# A helical minibinder against a BlaI/MecI/CopY family regulator

A phenylalanine near the end of one target helix stood out at this site, its ring nestled among side chains from the binder's second and fourth helices. The target was a BlaI/MecI/CopY family transcriptional regulator from Eubacteriales, and the binder was a 91-residue miniprotein. All structures and binding effects here were predicted by computation, not measured in experiments.

Target sequence: MAEIQLGVIEARYADMIWAHEPVTSSELVKMTAVEFNWKRTTAHNVLRRLIDKGLFRNENGVVTAVISRDEFYSMQSRQYVEDTFDGSLPAFLAAFMQGGKITADEAEEIRRMIDRAEE

Starting binder: SKPFQLFLNMLRSIADNPDRSYEELVKLIVSFAEDVVKEVDGDPDSDKNYKILLRDALEYLQKNAGGTPEEFEKAFQQFFAIFMMFLQDNQ

The two are predicted to dock like this:
Amino acid sequence: MAEIQLGVIEARYADMIWAHEPVTSSELVKMTAVEFNWKRTTAHNVLRRLIDKGLFRNENGVVTAVISRDEFYSMQSRQYVEDTFDGSLPAFLAAFMQGGKITADEAEEIRRMIDRAEE
Amino acid sequence: SKPFQLFLNMLRSIADNPDRSYEELVKLIVSFAEDVVKEVDGDPDSDKNYKILLRDALEYLQKNAGGTPEEFEKAFQQFFAIFMMFLQDNQ
Repeated sequence: MAEIQLGVIEARYADMIWAHEPVTSSELVKMTAVEFNWKRTTAHNVLRRLIDKGLFRNENGVVTAVISRDEFYSMQSRQYVEDTFDGSLPAFLAAFMQGGKITADEAEEIRRMIDRAEE
Repeated sequence: SKPFQLFLNMLRSIADNPDRSYEELVKLIVSFAEDVVKEVDGDPDSDKNYKILLRDALEYLQKNAGGTPEEFEKAFQQFFAIFMMFLQDNQ
């Protein structure tokens, strides 16, 4: 199963692109020079990595999102939960979806998660 | 790590008070996120990119504290993902 992993620098650039898309690669070079103090080659190299990872596409110099910001962070959040908690959704996330009440079984699941994390 | 301990403390508080209302849960989560940002911002060794990402995610979370459960969950998913990235990179 393919998963999309971003380093911190890639995440900052992705946030910039999501905030401004559709945006030209030339404008991204200008924006990253101002905001990140990046050289042109760095802006191009990081953009290429983000495209290769499937987050964005570049068509005729215009960059657009393939995966939206909300989709990306939802997938990442689920992935971290699955990796940390053996594929179980943490009970507090389930409580949000159900209006804020936690059952005794859900509380026990949270305690098991804490015990595993402290091992 | 102090940020990881803040996370565990939030989980422990949730488990210890299963009858907490939705509004109380939102306040608990926002308080956790505020404590994380305060800890990271106050650490001169923390990468400034993470300081910026976590601050932005906290602002989004705070904006949605009065929103629907769906809106708040989306904001927390963003904060949580960035928080977990931070933990992995700072081990």

That phenylalanine was the target's Phe96. Each mutant was built on the best design so far, called the parent, and compared with it.

## The middle of helix 4 and the tip of helix 1

Phenylalanine in place of Gln77 left the design a stronger binder in the prediction. The glutamine had rested against the target's Ser74 and Ser77. The ring stayed beside Ser77, now with a backbone hydrogen bond, and reached target Leu93. That hydrophobic contact probably outweighed the one lost between binder Ile14 and target Phe92. This mutant became the parent.

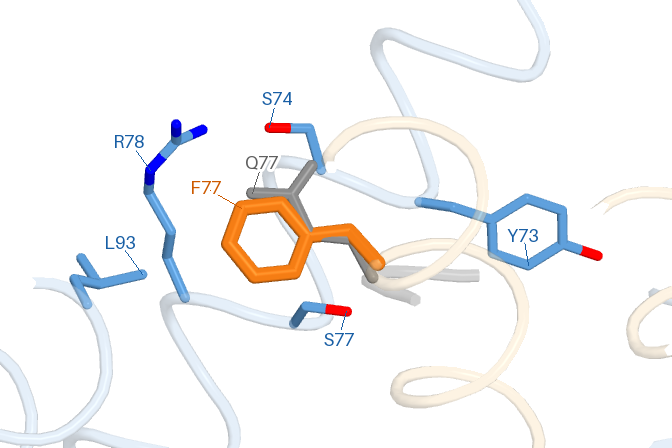
Phenylalanine (orange) in place of binder Gln77 (gray), with target Ser74, Ser77 and Leu93 in blue. Only one of the repeated predictions is pictured each time, with dashes for its possible hydrogen bonds; the text follows the consensus of the predictions, so the two can differ.

Tyrosine in place of Phe4 made the design bind about as well as before, according to the model. Either ring lay against the target's Ala117, so the hydroxyl appeared to add nothing. Phe4 stayed.

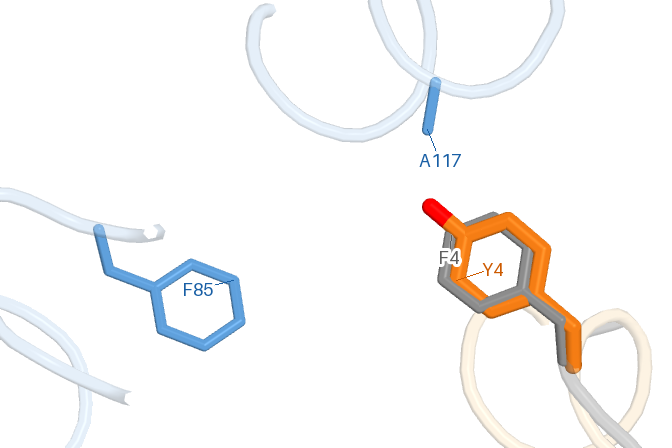
Tyrosine in place of binder Phe4, with target Phe85 and Ala117.

Arginine in place of Gln78 produced tighter predicted binding than the parent's, and was carried forward. Both side chains leaned on the target's Arg69 and Tyr73. Arginine can lie well along an aromatic ring, but it also brought a like charge close to Arg69, so these contacts did not readily explain the gain.

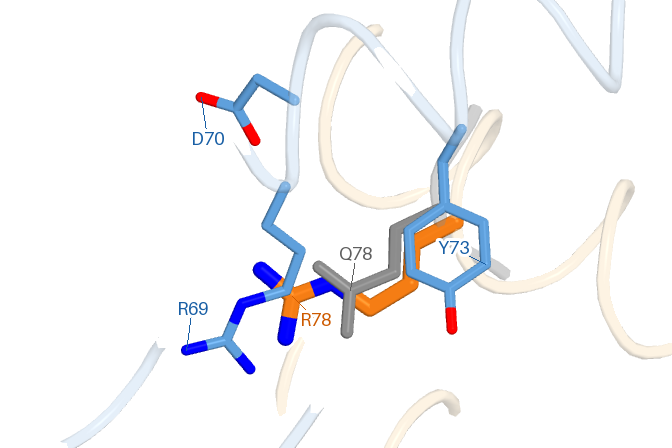
Arginine in place of binder Gln78, with target Arg69, Asp70 and Tyr73.

For isoleucine in place of Phe4, the computed verdict was an equivalent binder. The shorter side chain lost the target's Ala117 and found no steady partner, which suggested that this contact was worth little. The parent was unchanged.

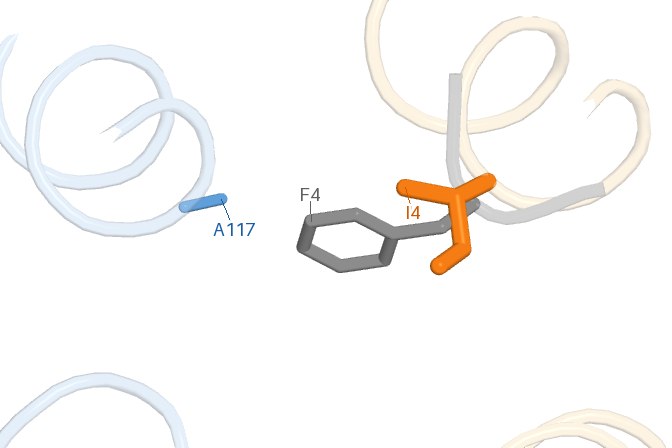
Isoleucine in place of binder Phe4, with target Ala117.

## Helix 3 and the hydrophobic face of helix 4

With glutamine in place of Tyr50, engagement with the target was expected to suffer. Both residues touched the target's Val8, but in the mutant, binder Met85 left target Tyr80 for Val8 and Ala11. A broad ring probably covered the valine better than a flexible amide could, and Tyr50 was retained.

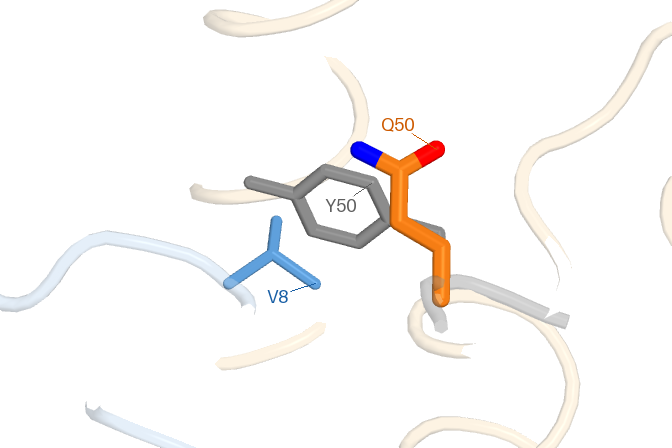
Glutamine in place of binder Tyr50, with target Val8.

Arginine in place of Met84 left a weaker predicted binder and was dropped. The arginine still met the target's Tyr80, but binder Met85 and Gln88 lost that ring, and binder Phe80 shifted onto it from target Ser77. Binder Asp56 also came near the like-charged target Asp15. The charged side chain seemed to unsettle the packing around the tyrosine.

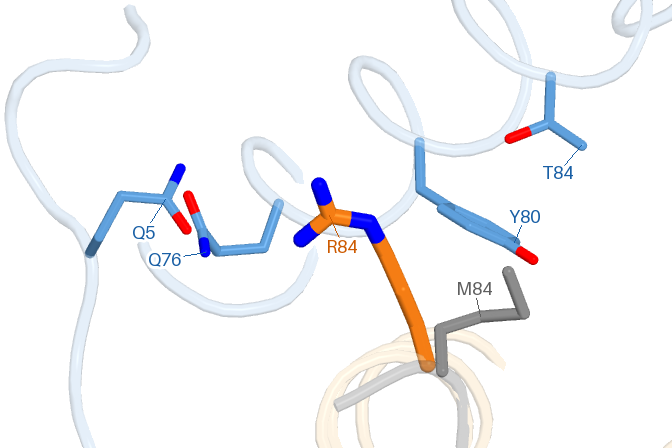
Arginine in place of binder Met84, with target Gln76, Tyr80 and Thr84.

Serine in place of Phe80 made the design bind worse in the model. The ring had covered the target's Ser77 and Val81, whereas serine offered only a hydrogen bond to Ser77. Binder Ala81 gained contacts nearby, but binder Phe77 lost its backbone hydrogen bond, and contacts with target Tyr80 and Phe96 fell away. A polar bond was apparently poor compensation for hydrophobic bulk, and Phe80 stayed.

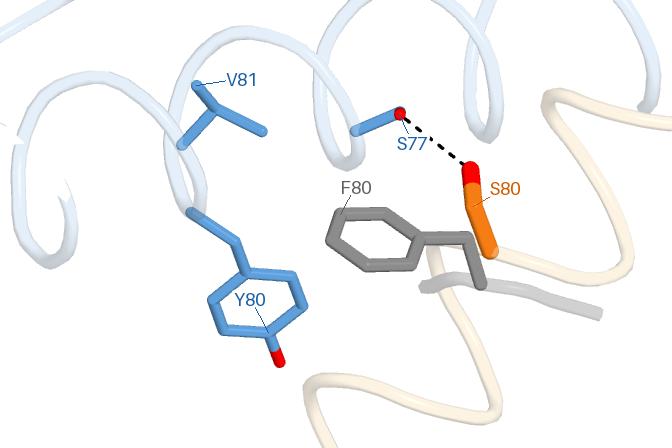
Serine in place of binder Phe80, with target Ser77, Tyr80 and Val81.

Isoleucine in place of Phe76 gave looser computed binding than the parent's and was set aside. Phenylalanine had spanned the target's Phe92 and Phe96, while isoleucine reached only Phe96. Being hydrophobic was seemingly not enough here without the reach of the ring.

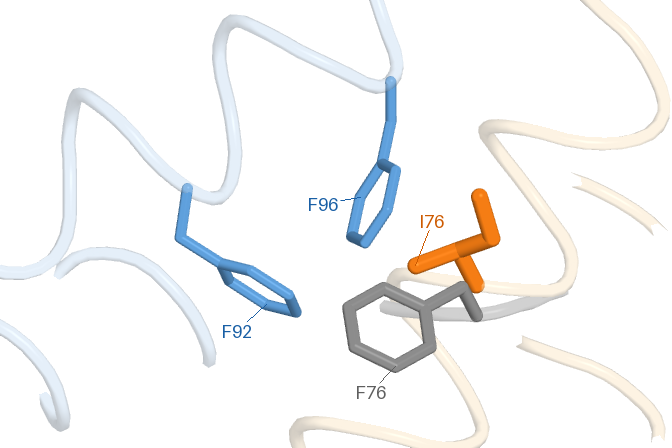
Isoleucine in place of binder Phe76, with target Phe92 and Phe96.

## Helix 2 and the target's glycine loop

The mutant with phenylalanine in place of Tyr22 was predicted to be an equivalent binder. Both rings sat against the target's Gly99, so the hydroxyl looked dispensable. The swap was not carried forward.

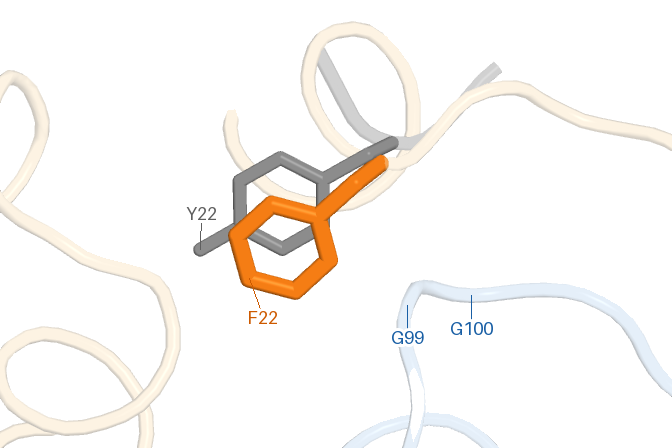
Phenylalanine in place of binder Tyr22, with target Gly99 and Gly100.

When the binder took arginine in place of Tyr22, its predicted engagement was enhanced, and this became the parent. Arginine kept the contact with target Gly99 and added a hydrogen bond between their backbones. Target Phe96 exchanged binder Phe72 and Glu73 for Met10 and Ile14, Glu73 formed a salt bridge with target Arg78, and binder Leu11 lost target Phe92. Since the new hydrogen bond did not involve the side chain, the benefit may have come from this wider resettling.

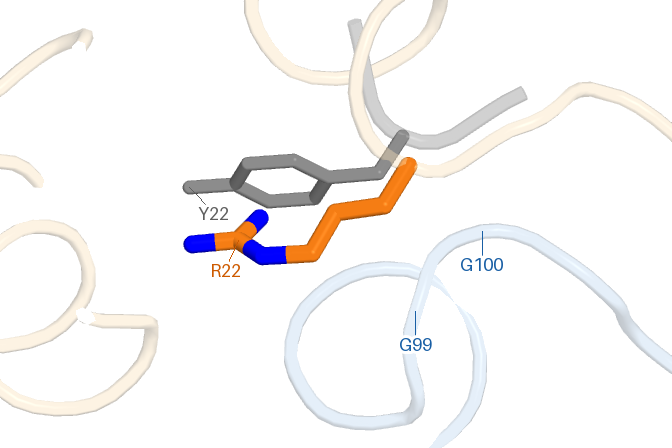
Arginine in place of binder Tyr22, with target Gly99 and Gly100.

## Around the target's N-terminal helix and aromatic patch

Isoleucine in place of Met85 left a far weaker binder in the prediction and was discarded. Methionine had lain against the target's Tyr80, whereas isoleucine merely grazed it, along with Leu6, Gly7, Val8 and Ala11. Contacts with target Phe92, Phe96 and Met97 were lost farther away. The position probably needed a longer, unbranched chain.

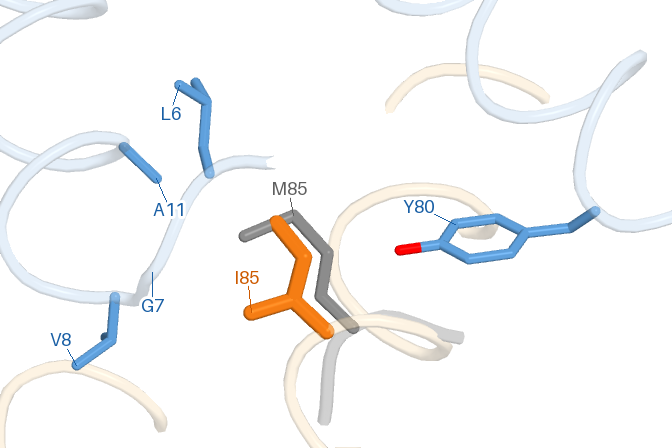
Isoleucine in place of binder Met85, with target Leu6, Gly7, Val8, Ala11 and Tyr80.

Serine in place of Asn49 made the modelled binding worse, so Asn49 stayed. Both residues touched the target's Val8 and Arg12 and hydrogen-bonded to the latter, leaving no clear local explanation. The cost may have arisen elsewhere, as binder Met10 and Ile29 left target Phe96 and binder Glu73 lost its salt bridge.

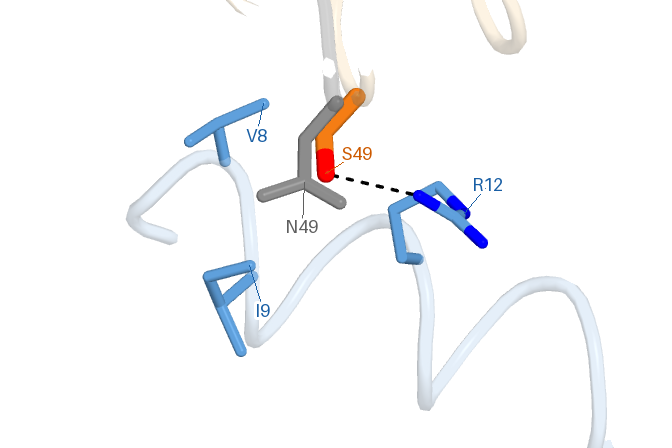
Serine in place of binder Asn49, with target Val8, Ile9 and Arg12.

Tyrosine in place of Phe7 produced far looser predicted binding than the parent's and was not kept. Phenylalanine had contacted the target's Phe85 and Phe92, but tyrosine held only Phe85. Binder Ile14 moved from target Phe96 to Phe92, and Phe96 traded binder Met10 and Ile29 for Arg22 and Val26. The likeliest reading was that a hydroxyl fitted poorly among these nonpolar rings.

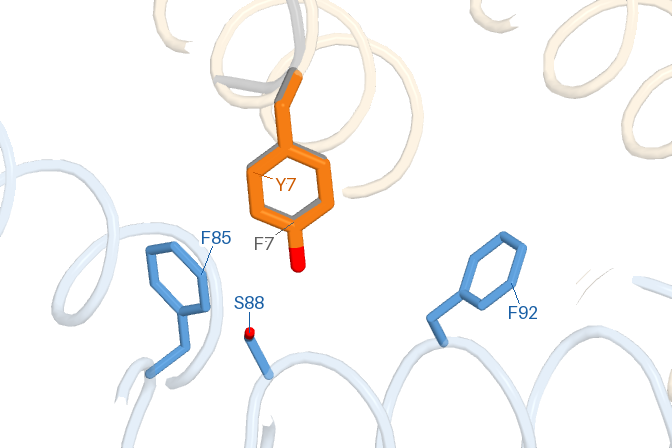
Tyrosine in place of binder Phe7, with target Phe85, Ser88 and Phe92.

For lysine in place of Leu53, the computed verdict was a severely impaired binder. Leucine had nestled against the target's Ala11 and Arg12. The mutant could not be placed reliably, so its contacts were unknown, though a positive charge beside that arginine was a plausible liability. Leu53 remained.

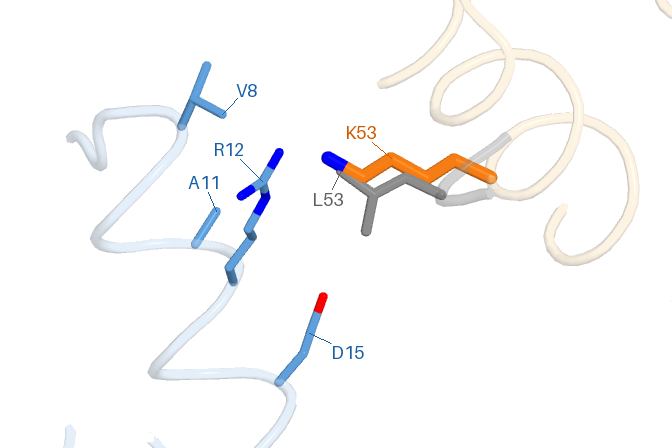
Lysine in place of binder Leu53, with target Val8, Ala11, Arg12 and Asp15.

## The charged edges

With glutamine back in place of Arg78, engagement was expected to be greatly impaired. In this parent, the arginine lay along the target's Arg69 and Tyr73 and also made a salt bridge to Asp70, not seen when it was introduced. Glutamine kept Tyr73 and hydrogen-bonded to Arg69 but forfeited the bridge. The pairing of binder Glu73 with the target's own Arg78 also broke, as did the contact of binder Met10 with target Phe96. Those losses probably outweighed any relief of repulsion, and the arginine stayed.

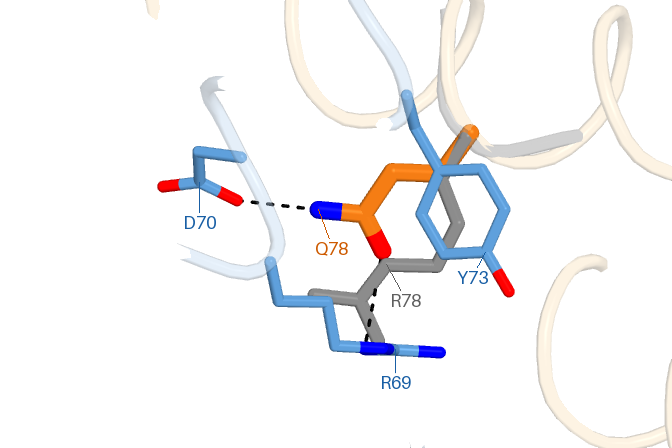
Glutamine in place of binder Arg78, with target Arg69, Asp70 and Tyr73.

Asparagine in place of Gln5 left the design about as good a binder as before in the model. Glutamine had only brushed the target's Glu118, and asparagine made no lasting contact, so there was presumably little to lose. The parent stood.

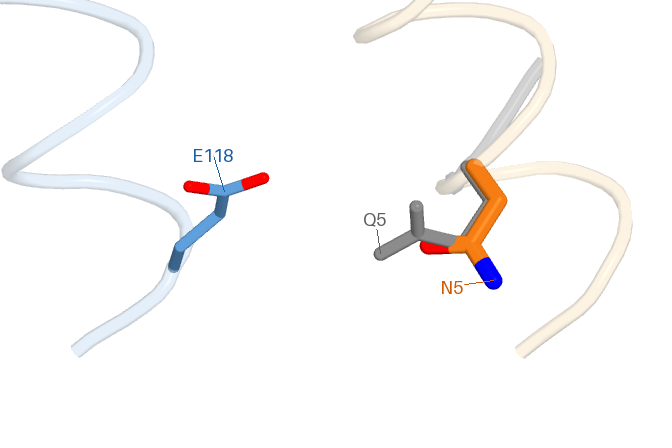
Asparagine in place of binder Gln5, with target Glu118.

## The whole interface

The best design carried Arg22, Phe77 and Arg78, and was predicted to bind far better than the starting one, with a confidently modelled interface.

Final binder: SKPFQLFLNMLRSIADNPDRSREELVKLIVSFAEDVVKEVDGDPDSDKNYKILLRDALEYLQKNAGGTPEEFEKAFFRFFAIFMMFLQDNQ

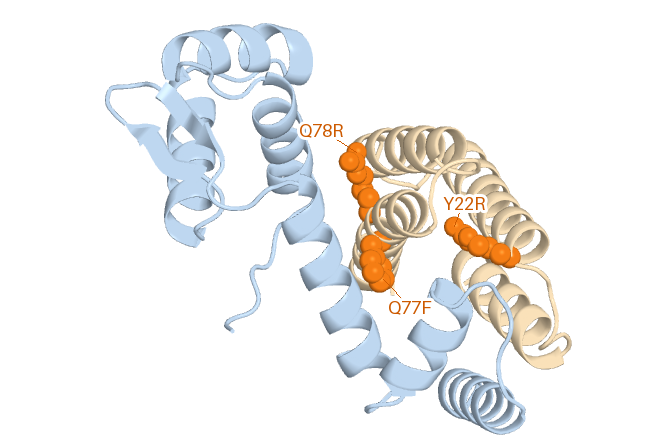
The final complex, with the target pale blue, the binder pale orange and the side chains changed from the start as orange spheres.

The predictions favored a binder that met this target's hydrophobic surface with large nonpolar rings: phenylalanine at position 7 against target Phe85 and Phe92, at 76 against Phe92 and Phe96, at 77 reaching Leu93, and at 80 over Val81. Methionines at 84 and 85 suited the target's Tyr80, while binder Asn49, Tyr50 and Leu53 suited its N-terminal helix. Arginine was favored at 78, within reach of target Asp70, and at 22, beside the glycine loop. Binder positions 4 and 5 were indifferent to the swaps tried.

The same predictions argued against a positive charge at binder positions 53 or 84, smaller side chains at 49, 50, 76 or 80, a hydroxyl on the ring at 7, isoleucine at 85 and glutamine at 78. The heaviest predicted penalties fell at 7, 53, 78 and 85.